# Antibody substitutions against Cse2/CasB

The target is the type I-E CRISPR-associated protein Cse2/CasB from Gammaproteobacteria.

Target sequence: MTYWKLSDDERDKLKSWWVWLDDNCGDRAILRRASSPDDILLSEAFSKFIKQMPATWLSGERIQYTDASMIAAVVARIKVHNEKQSFAKSLAVPSGDKSNHPLSELRFSQLQKSRSEQEFFTRICRAIQLIGGKVNIISITEDMLQWLLEFRQGQARKPQQRLAVRWANDYYANLKN

Starting antibody Fv, numbered sequentially along each chain: VH: EVQLVESGGGLIQPGGSLRLSCAASGFTISRYGMSWVRQAPGKGLEWVSVIFRVGITLYADSVKGRFTISRDNSKNTLYLQMNSLRAEDTAVYYCARFSFSIGLDVWGQGTTVTVSS VL: DIQLTQSPSFLSASVGDRVTITCRASQGISKYLAWYQQKPGKAPKLLIYAADKLQSGVPSRFSGSGSGTEFTLTISSLQPEDFATYYCLHYYAKQTFGLGTKVEIK

Here is the predicted structure of the unmutated complex.
Amino acid sequence: MTYWKLSDDERDKLKSWWVWLDDNCGDRAILRRASSPDDILLSEAFSKFIKQMPATWLSGERIQYTDASMIAAVVARIKVHNEKQSFAKSLAVPSGDKSNHPLSELRFSQLQKSRSEQEFFTRICRAIQLIGGKVNIISITEDMLQWLLEFRQGQARKPQQRLAVRWANDYYANLKN
Amino acid sequence: EVQLVESGGGLIQPGGSLRLSCAASGFTISRYGMSWVRQAPGKGLEWVSVIFRVGITLYADSVKGRFTISRDNSKNTLYLQMNSLRAEDTAVYYCARFSFSIGLDVWGQGTTVTVSS
Amino acid sequence: DIQLTQSPSFLSASVGDRVTITCRASQGISKYLAWYQQKPGKAPKLLIYAADKLQSGVPSRFSGSGSGTEFTLTISSLQPEDFATYYCLHYYAKQTFGLGTKVEIK
């Protein structure tokens, strides 16, 4: 099992869509208000999102629509794209506003140990808010898709390919006391 | 009143480097996206790169890794740093103002880059 | 990446003719398509944006239509100053031009 990876085309389109939201505040607001991935599946905001991604997303061949809607809803909450570090590192060392604090070890553990896709969605949205919204769009997207894969199909045999191990390495190695 | 003026074009050998500038007047470039578009002699328009208002950059595959788009908001100027130039990069280079609402609405007159031995 | 197939590549027409140029996208691009006119030695000029919206200062004989994957530029009655090369542009994500349509006098 290899770690979930976006192609260069997928990366470019996802980032372009996120920038596009800055000029389309109504669509962004709909996505940010979602209480679950399902809330947005019938919305025009989701329809625009999926049409801006590669055709294999639109067909459902690459990604399930509920997973695409989770990505759209979560990524819409990002205030600043941080190209320089992973999502998990941002949980330990958020950059930007000096009022931003690391995600607590308790919340980090609870996020990793989410018992349902809905609980994971709620917790990851909260984590973004608590660290001030400066997040690597690509990294968080790959991590969410990996979490969903592992939640449904089980963890990789090799520990270094498991999401929880990668997150723990990034988070604890960078957590300052 | 709204203007874009490119400069920095010239003759350069393959493998060389060149930096293009695009001076904007009549608007503030930090409030818009900005693109570079090129046109080889006798050929169509080819998008090269964009820098979005928030600083995210995208590149055409043909230039990725060799070209770098940037801007200096204090000078209201867009740049294109071109490294490892090839004969295929020979073109007139235009800068243009970008937004998702209207596309590329304001264009400069272009600056010519010629890459030959 | 999105590809734009523009047709025809060349078009020979007379003053007064109705001219239609087509742009087909390799996947849906919604309404985020623009049309440009370019004359030799000059920068491109924006004619149509958002598939069907006329840019300020552009004559009303120019019109655009389409959505999704199929787009059309129409010149209802060709004028002498309309002999030029026309390009479509997708500008919703990466920016991509069609290969152009050269409109020549018959």

All structures and binding outcomes here are computed predictions, not measurements.

## Heavy-chain I56->Q + light-chain Q27->M

This pair gives much lower predicted affinity than the starting design, which serves as the reference. Heavy-chain I56 lies against target K15, W18, V19 and H81, while light-chain Q27 hydrogen-bonds to the backbone of target A55. The variant cannot be placed reliably, so its contacts are unknown. Losing either the hydrophobic packing or the hydrogen bond could be responsible.

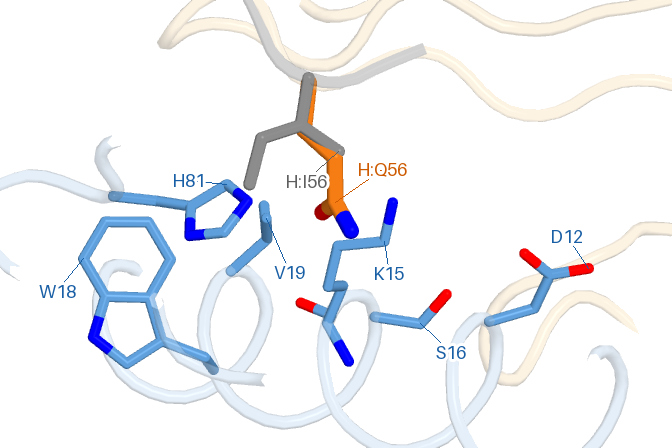
Heavy-chain I56->Q is overlaid on the reference pose near target K15, W18, V19 and H81, with the old side chain gray, the new one orange and target residues blue. The close-ups each come from a single predicted structure, whose polar contacts are dashed; only those that persist from model to model count as bonds in the text.

## Light-chain K94->V

Predicted affinity is essentially unchanged by this substitution, and the reference stays. Lysine in CDR-L3 forms a salt bridge with target D12, whereas valine makes no lasting contact. Nearby, light-chain Y92 gains target K51 but loses its contact with W20 and its hydrogen bond to Q52. The contacts do not explain why these losses cost so little.

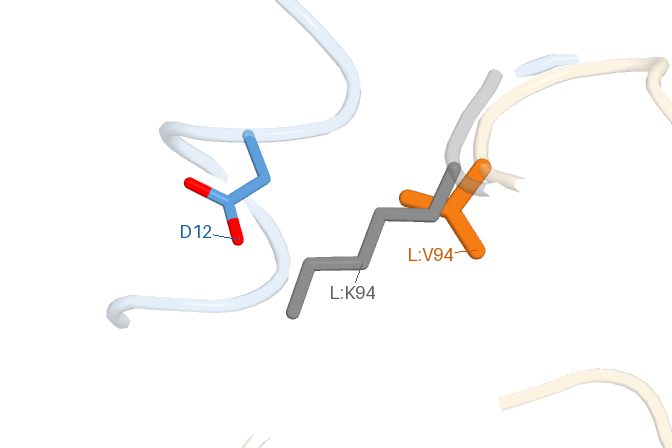
Light-chain K94->V is shown beside target D12.

## Heavy-chain S101->K + light-chain Y92->F

The predicted effect of these substitutions is strongly positive, and the variant becomes the reference. Light-chain Y92 touches target W20 and Q52, hydrogen-bonding to the latter. Phenylalanine gives up that bond but extends the packing to target S16 and W17. Elsewhere, heavy-chain K64 loses its salt bridge to target D12.

Without its hydroxyl, the ring may settle better against the target's tryptophans. Neither serine nor lysine at heavy-chain 101 holds a steady contact, but a contribution from that substitution cannot be excluded.

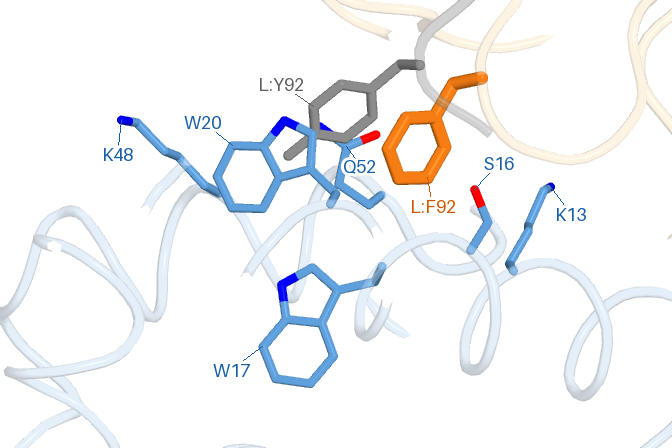
Light-chain Y92->F is shown among target S16, W17, W20 and Q52.

## Light-chain Y32->R + F92->S

Replacing both aromatic residues leaves predicted affinity much lower. In the reference, light-chain Y32 hydrogen-bonds to target W20, and light-chain F92 covers the patch around it. No dependable binding arrangement emerges for the variant. A charged residue and a small polar one probably suit this tryptophan-rich surface poorly, though their effects cannot be separated.

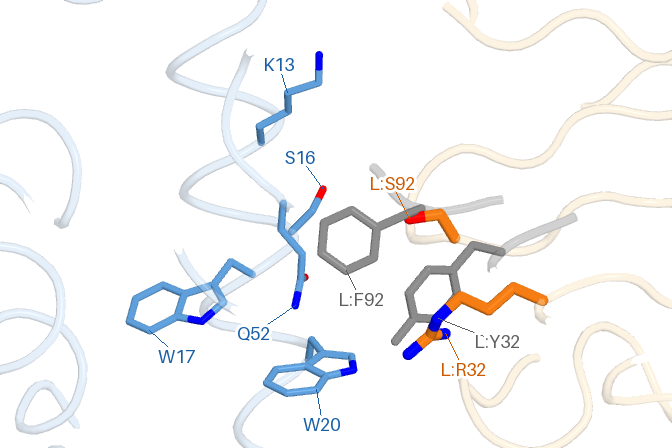
Light-chain Y32->R + F92->S appears with target S16, W17, W20 and Q52.

## Heavy-chain R53->K + I56->T

Together these CDR-H2 substitutions have a negative predicted effect. Arginine both rests against target D22 and pairs with its charge; lysine bridges to D22 and D23 without the packing. Threonine keeps isoleucine's contact with target K15 but loses W18, V19 and H81. Neighboring contacts also shift, and the added salt bridge apparently fails to offset the reduced packing.

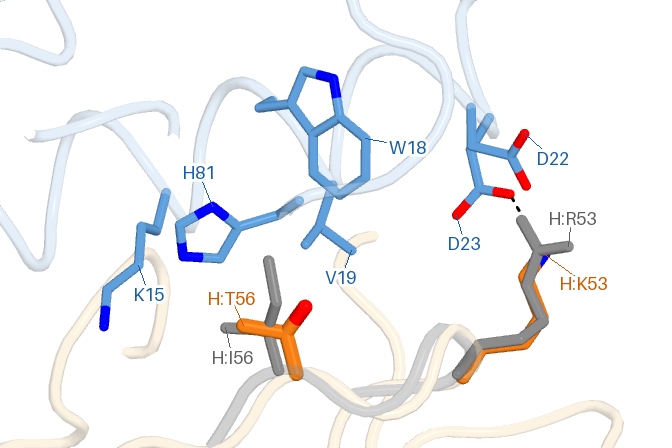
Heavy-chain R53->K + I56->T is drawn with target K15, W18, V19, D22, D23 and H81.

## Heavy-chain F52->R

With arginine here, predicted affinity is much lower. Phenylalanine sits against target S16 and V19. Arginine retains the V19 contact and hydrogen-bonds to S16, while the backbone of light-chain A93 loses its own bond to that serine. A flexible, charged side chain seems a poor replacement for a flat ring on this helix.

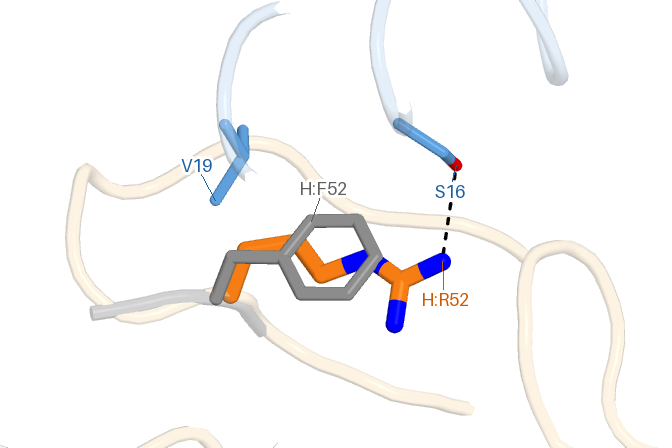
Heavy-chain F52->R is shown with target S16 and V19.

## Heavy-chain F100->N

This CDR-H3 substitution has a strongly negative predicted effect. Phenylalanine spans target S16, V19 and W20, but asparagine reaches only W20. The backbone bond from light-chain A93 to target S16 also disappears. The likely cause is that a small polar amide cannot cover the hydrophobic surface that the ring does.

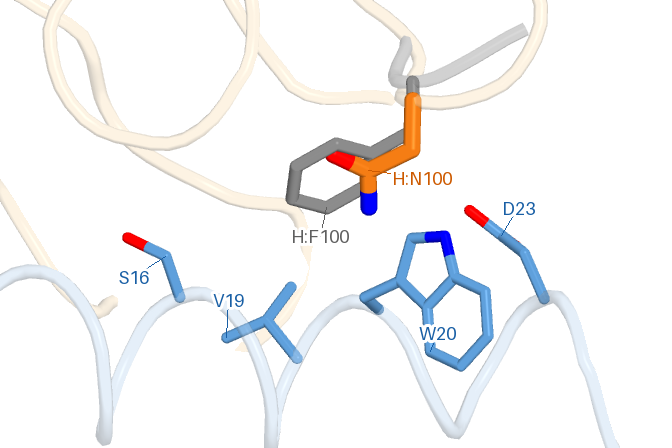
Heavy-chain F100->N appears beside target S16, V19, W20 and D23.

## Heavy-chain L58->S

Shortening this leucine to serine gives much lower predicted affinity. Leucine leans on target D12, while serine has no persistent partner. Heavy-chain F52 and I56 also lose target S16 and K15, respectively, and light-chain D1 approaches the like-charged target D12. Despite new contacts at target D22, the pattern suggests that leucine helps seat its neighbors.

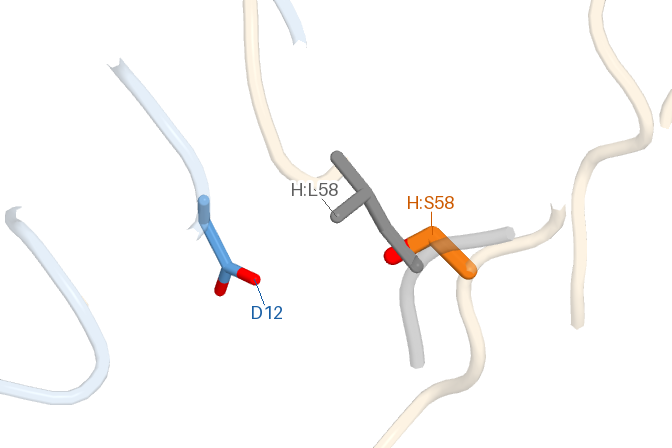
Heavy-chain L58->S is drawn next to target D12.

## Heavy-chain R53->K + light-chain A93->G

Predicted affinity is lower for this variant. Lysine again bridges to target D22 and D23 while giving up arginine's packing. Alanine touches target K13 and bonds through its backbone to S16, whereas glycine only grazes S16. Losing a methyl group and loosening the backbone may both matter, but neither substitution is tested alone.

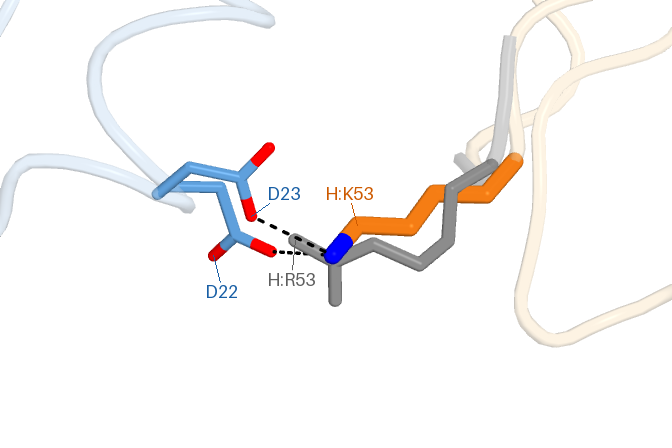
Heavy-chain R53->K is shown with target D22 and D23.

## Light-chain K94->R

Exchanging lysine for arginine has a positive predicted effect, making this variant the reference. Arginine preserves the salt bridge to target D12 and adds packing against it. Its broad guanidinium group plausibly fits this acidic site more closely, enough to outweigh a new approach between heavy-chain D61 and the like-charged target D8.

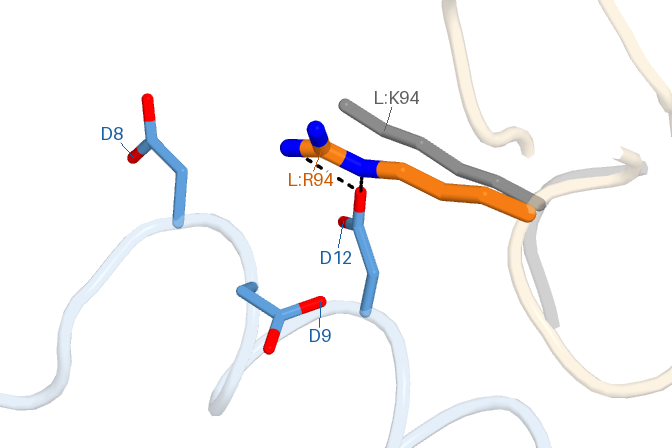
Light-chain K94->R appears with target D8, D9 and D12.

## Heavy-chain R53->G + F100->I

For this pair, the predicted effect is strongly negative. In the reference, heavy-chain R53 pairs with target D22 and D23, and heavy-chain F100 covers target S16, V19 and W20. The variant's placement is too uncertain to assign contacts. Glycine removes the charge and isoleucine lacks the ring's broad face, so either could contribute.

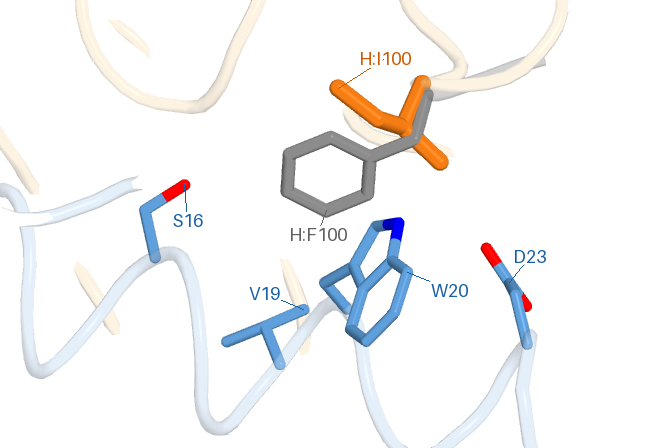
Heavy-chain F100->I is overlaid on the reference pose near target S16, V19, W20 and D23.

## Heavy-chain F100->T + light-chain R94->H

These substitutions yield much lower predicted affinity. Threonine keeps target W20 and hydrogen-bonds to D23, but releases S16 and V19. Histidine still touches target D12, with a hydrogen bond in place of the salt bridge. Heavy-chain V54 and I56 also lose target V19, suggesting that the new polar contacts cannot make up for uncovering this hydrophobic residue.

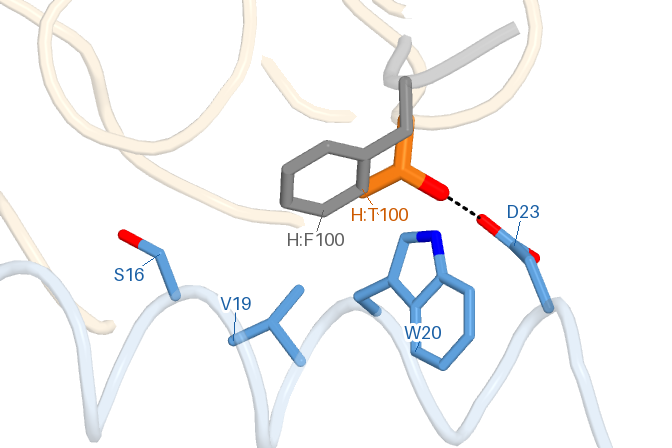
Heavy-chain F100->T is drawn with target S16, V19, W20 and D23.

## Heavy-chain F52->Y + light-chain S30->L

Predicted affinity is higher with this pair, and both substitutions enter the reference. Tyrosine keeps the ring against target S16 and V19 while adding a hydrogen bond to S16. In CDR-L1, leucine reaches target K51 and Q52, where serine has no stable contact. Light-chain Y32 gains packing with target W20, and heavy-chain I56 loses target V19. Each substitution adds a plausible benefit, so neither can take sole credit.

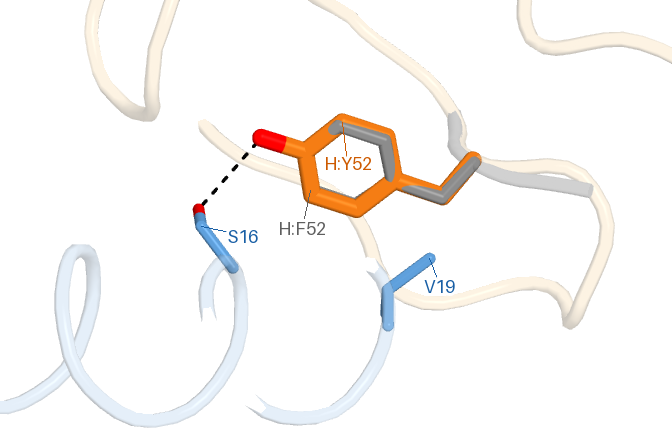
Heavy-chain F52->Y is shown beside target S16 and V19.

## Light-chain L30->E

Glutamate at this position has a negative predicted effect. It trades leucine's packing against target K51 and Q52 for contact with K48 and a salt bridge to K51. Charged groups must shed water to pair, which may make this bridge worth less than the nonpolar contact it replaces.

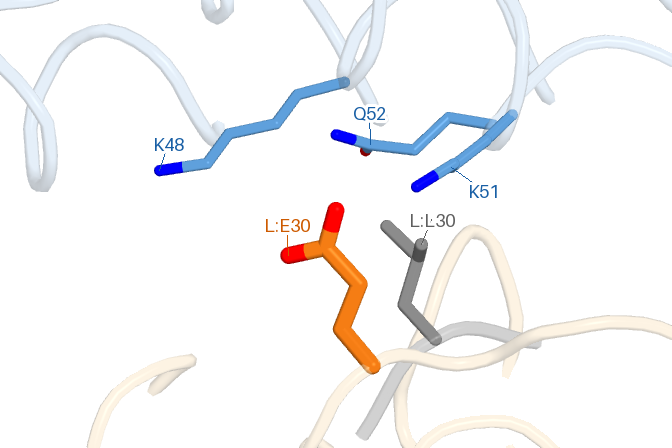
Light-chain L30->E appears among target K48, K51 and Q52.

## Light-chain A93->L

Enlarging alanine to leucine makes predicted affinity much lower. Leucine retains target K13 and adds S16, but heavy-chain F100 loses its contact with that serine. Heavy-chain K64 and light-chain Q27 also lose target D8 and A55, respectively. The extra bulk probably displaces other parts of the interface.

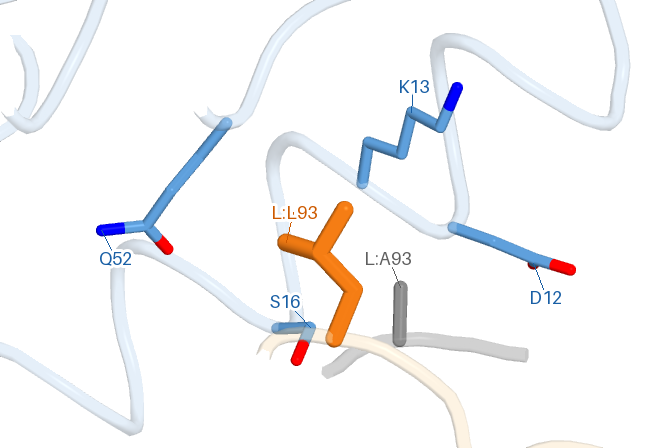
Light-chain A93->L is drawn with target D12, K13, S16 and Q52.

## Light-chain R94->S

The predicted effect of serine here is strongly negative. Arginine's packing and salt bridge with target D12 vanish, leaving only a glancing contact with target S16. Heavy-chain K64 switches from target D8 to D12, and heavy-chain F100 loses target S16. Because valine replaces lysine without penalty in the starting design, charge alone is an unlikely explanation; arginine's packing and the surrounding residues may also matter.

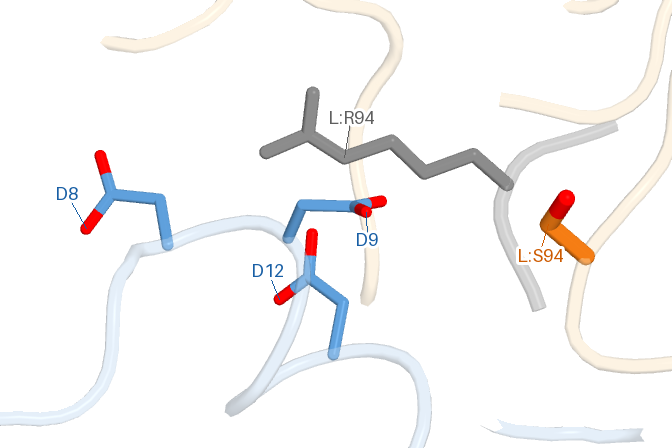
Light-chain R94->S is shown near target D8, D9 and D12.

## Heavy-chain F52->Y + S101->K with light-chain S30->L + Y92->F + K94->R

The best design overall carries these five substitutions. Its predicted affinity is much higher than that of the starting design, and its interface is modeled with confidence.

Final sequence: VH: EVQLVESGGGLIQPGGSLRLSCAASGFTISRYGMSWVRQAPGKGLEWVSVIYRVGITLYADSVKGRFTISRDNSKNTLYLQMNSLRAEDTAVYYCARFSFKIGLDVWGQGTTVTVSS VL: DIQLTQSPSFLSASVGDRVTITCRASQGILKYLAWYQQKPGKAPKLLIYAADKLQSGVPSRFSGSGSGTEFTLTISSLQPEDFATYYCLHYFARQTFGLGTKVEIK

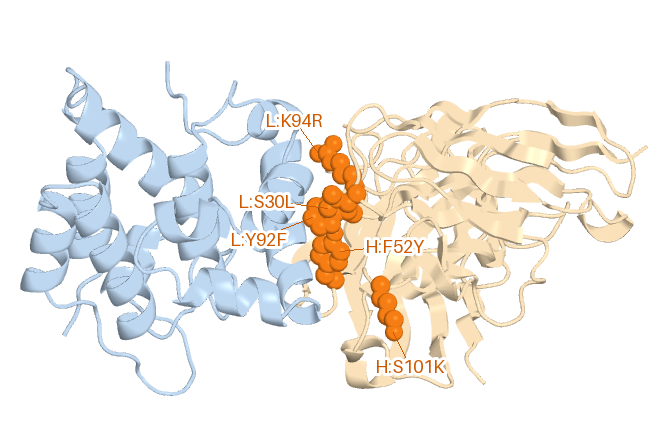
The final complex shows the target in pale blue and the antibody in pale orange, with side chains that differ from the start as orange spheres.

The predictions favor aromatic rings over the target helix bearing S16, W17, V19 and W20: heavy-chain Y52 and F100, and light-chain Y32 and F92. Around them, they favor aliphatic side chains at heavy-chain 56 and 58 and light-chain 30, with a small alanine at light-chain 93. Arginine suits the acidic sites on either side, with light-chain R94 facing target D12 and heavy-chain R53 facing target D22 and D23. The evidence for heavy-chain 53 and 56 and light-chain 32 and 92 comes only from paired substitutions, as does the preference for tyrosine over phenylalanine at heavy-chain 52.

The predictions disfavor crowding light-chain 93, shortening light-chain R94 to serine, and replacing hydrophobic packing residues with polar or charged ones, even when the exchange creates a hydrogen bond or salt bridge.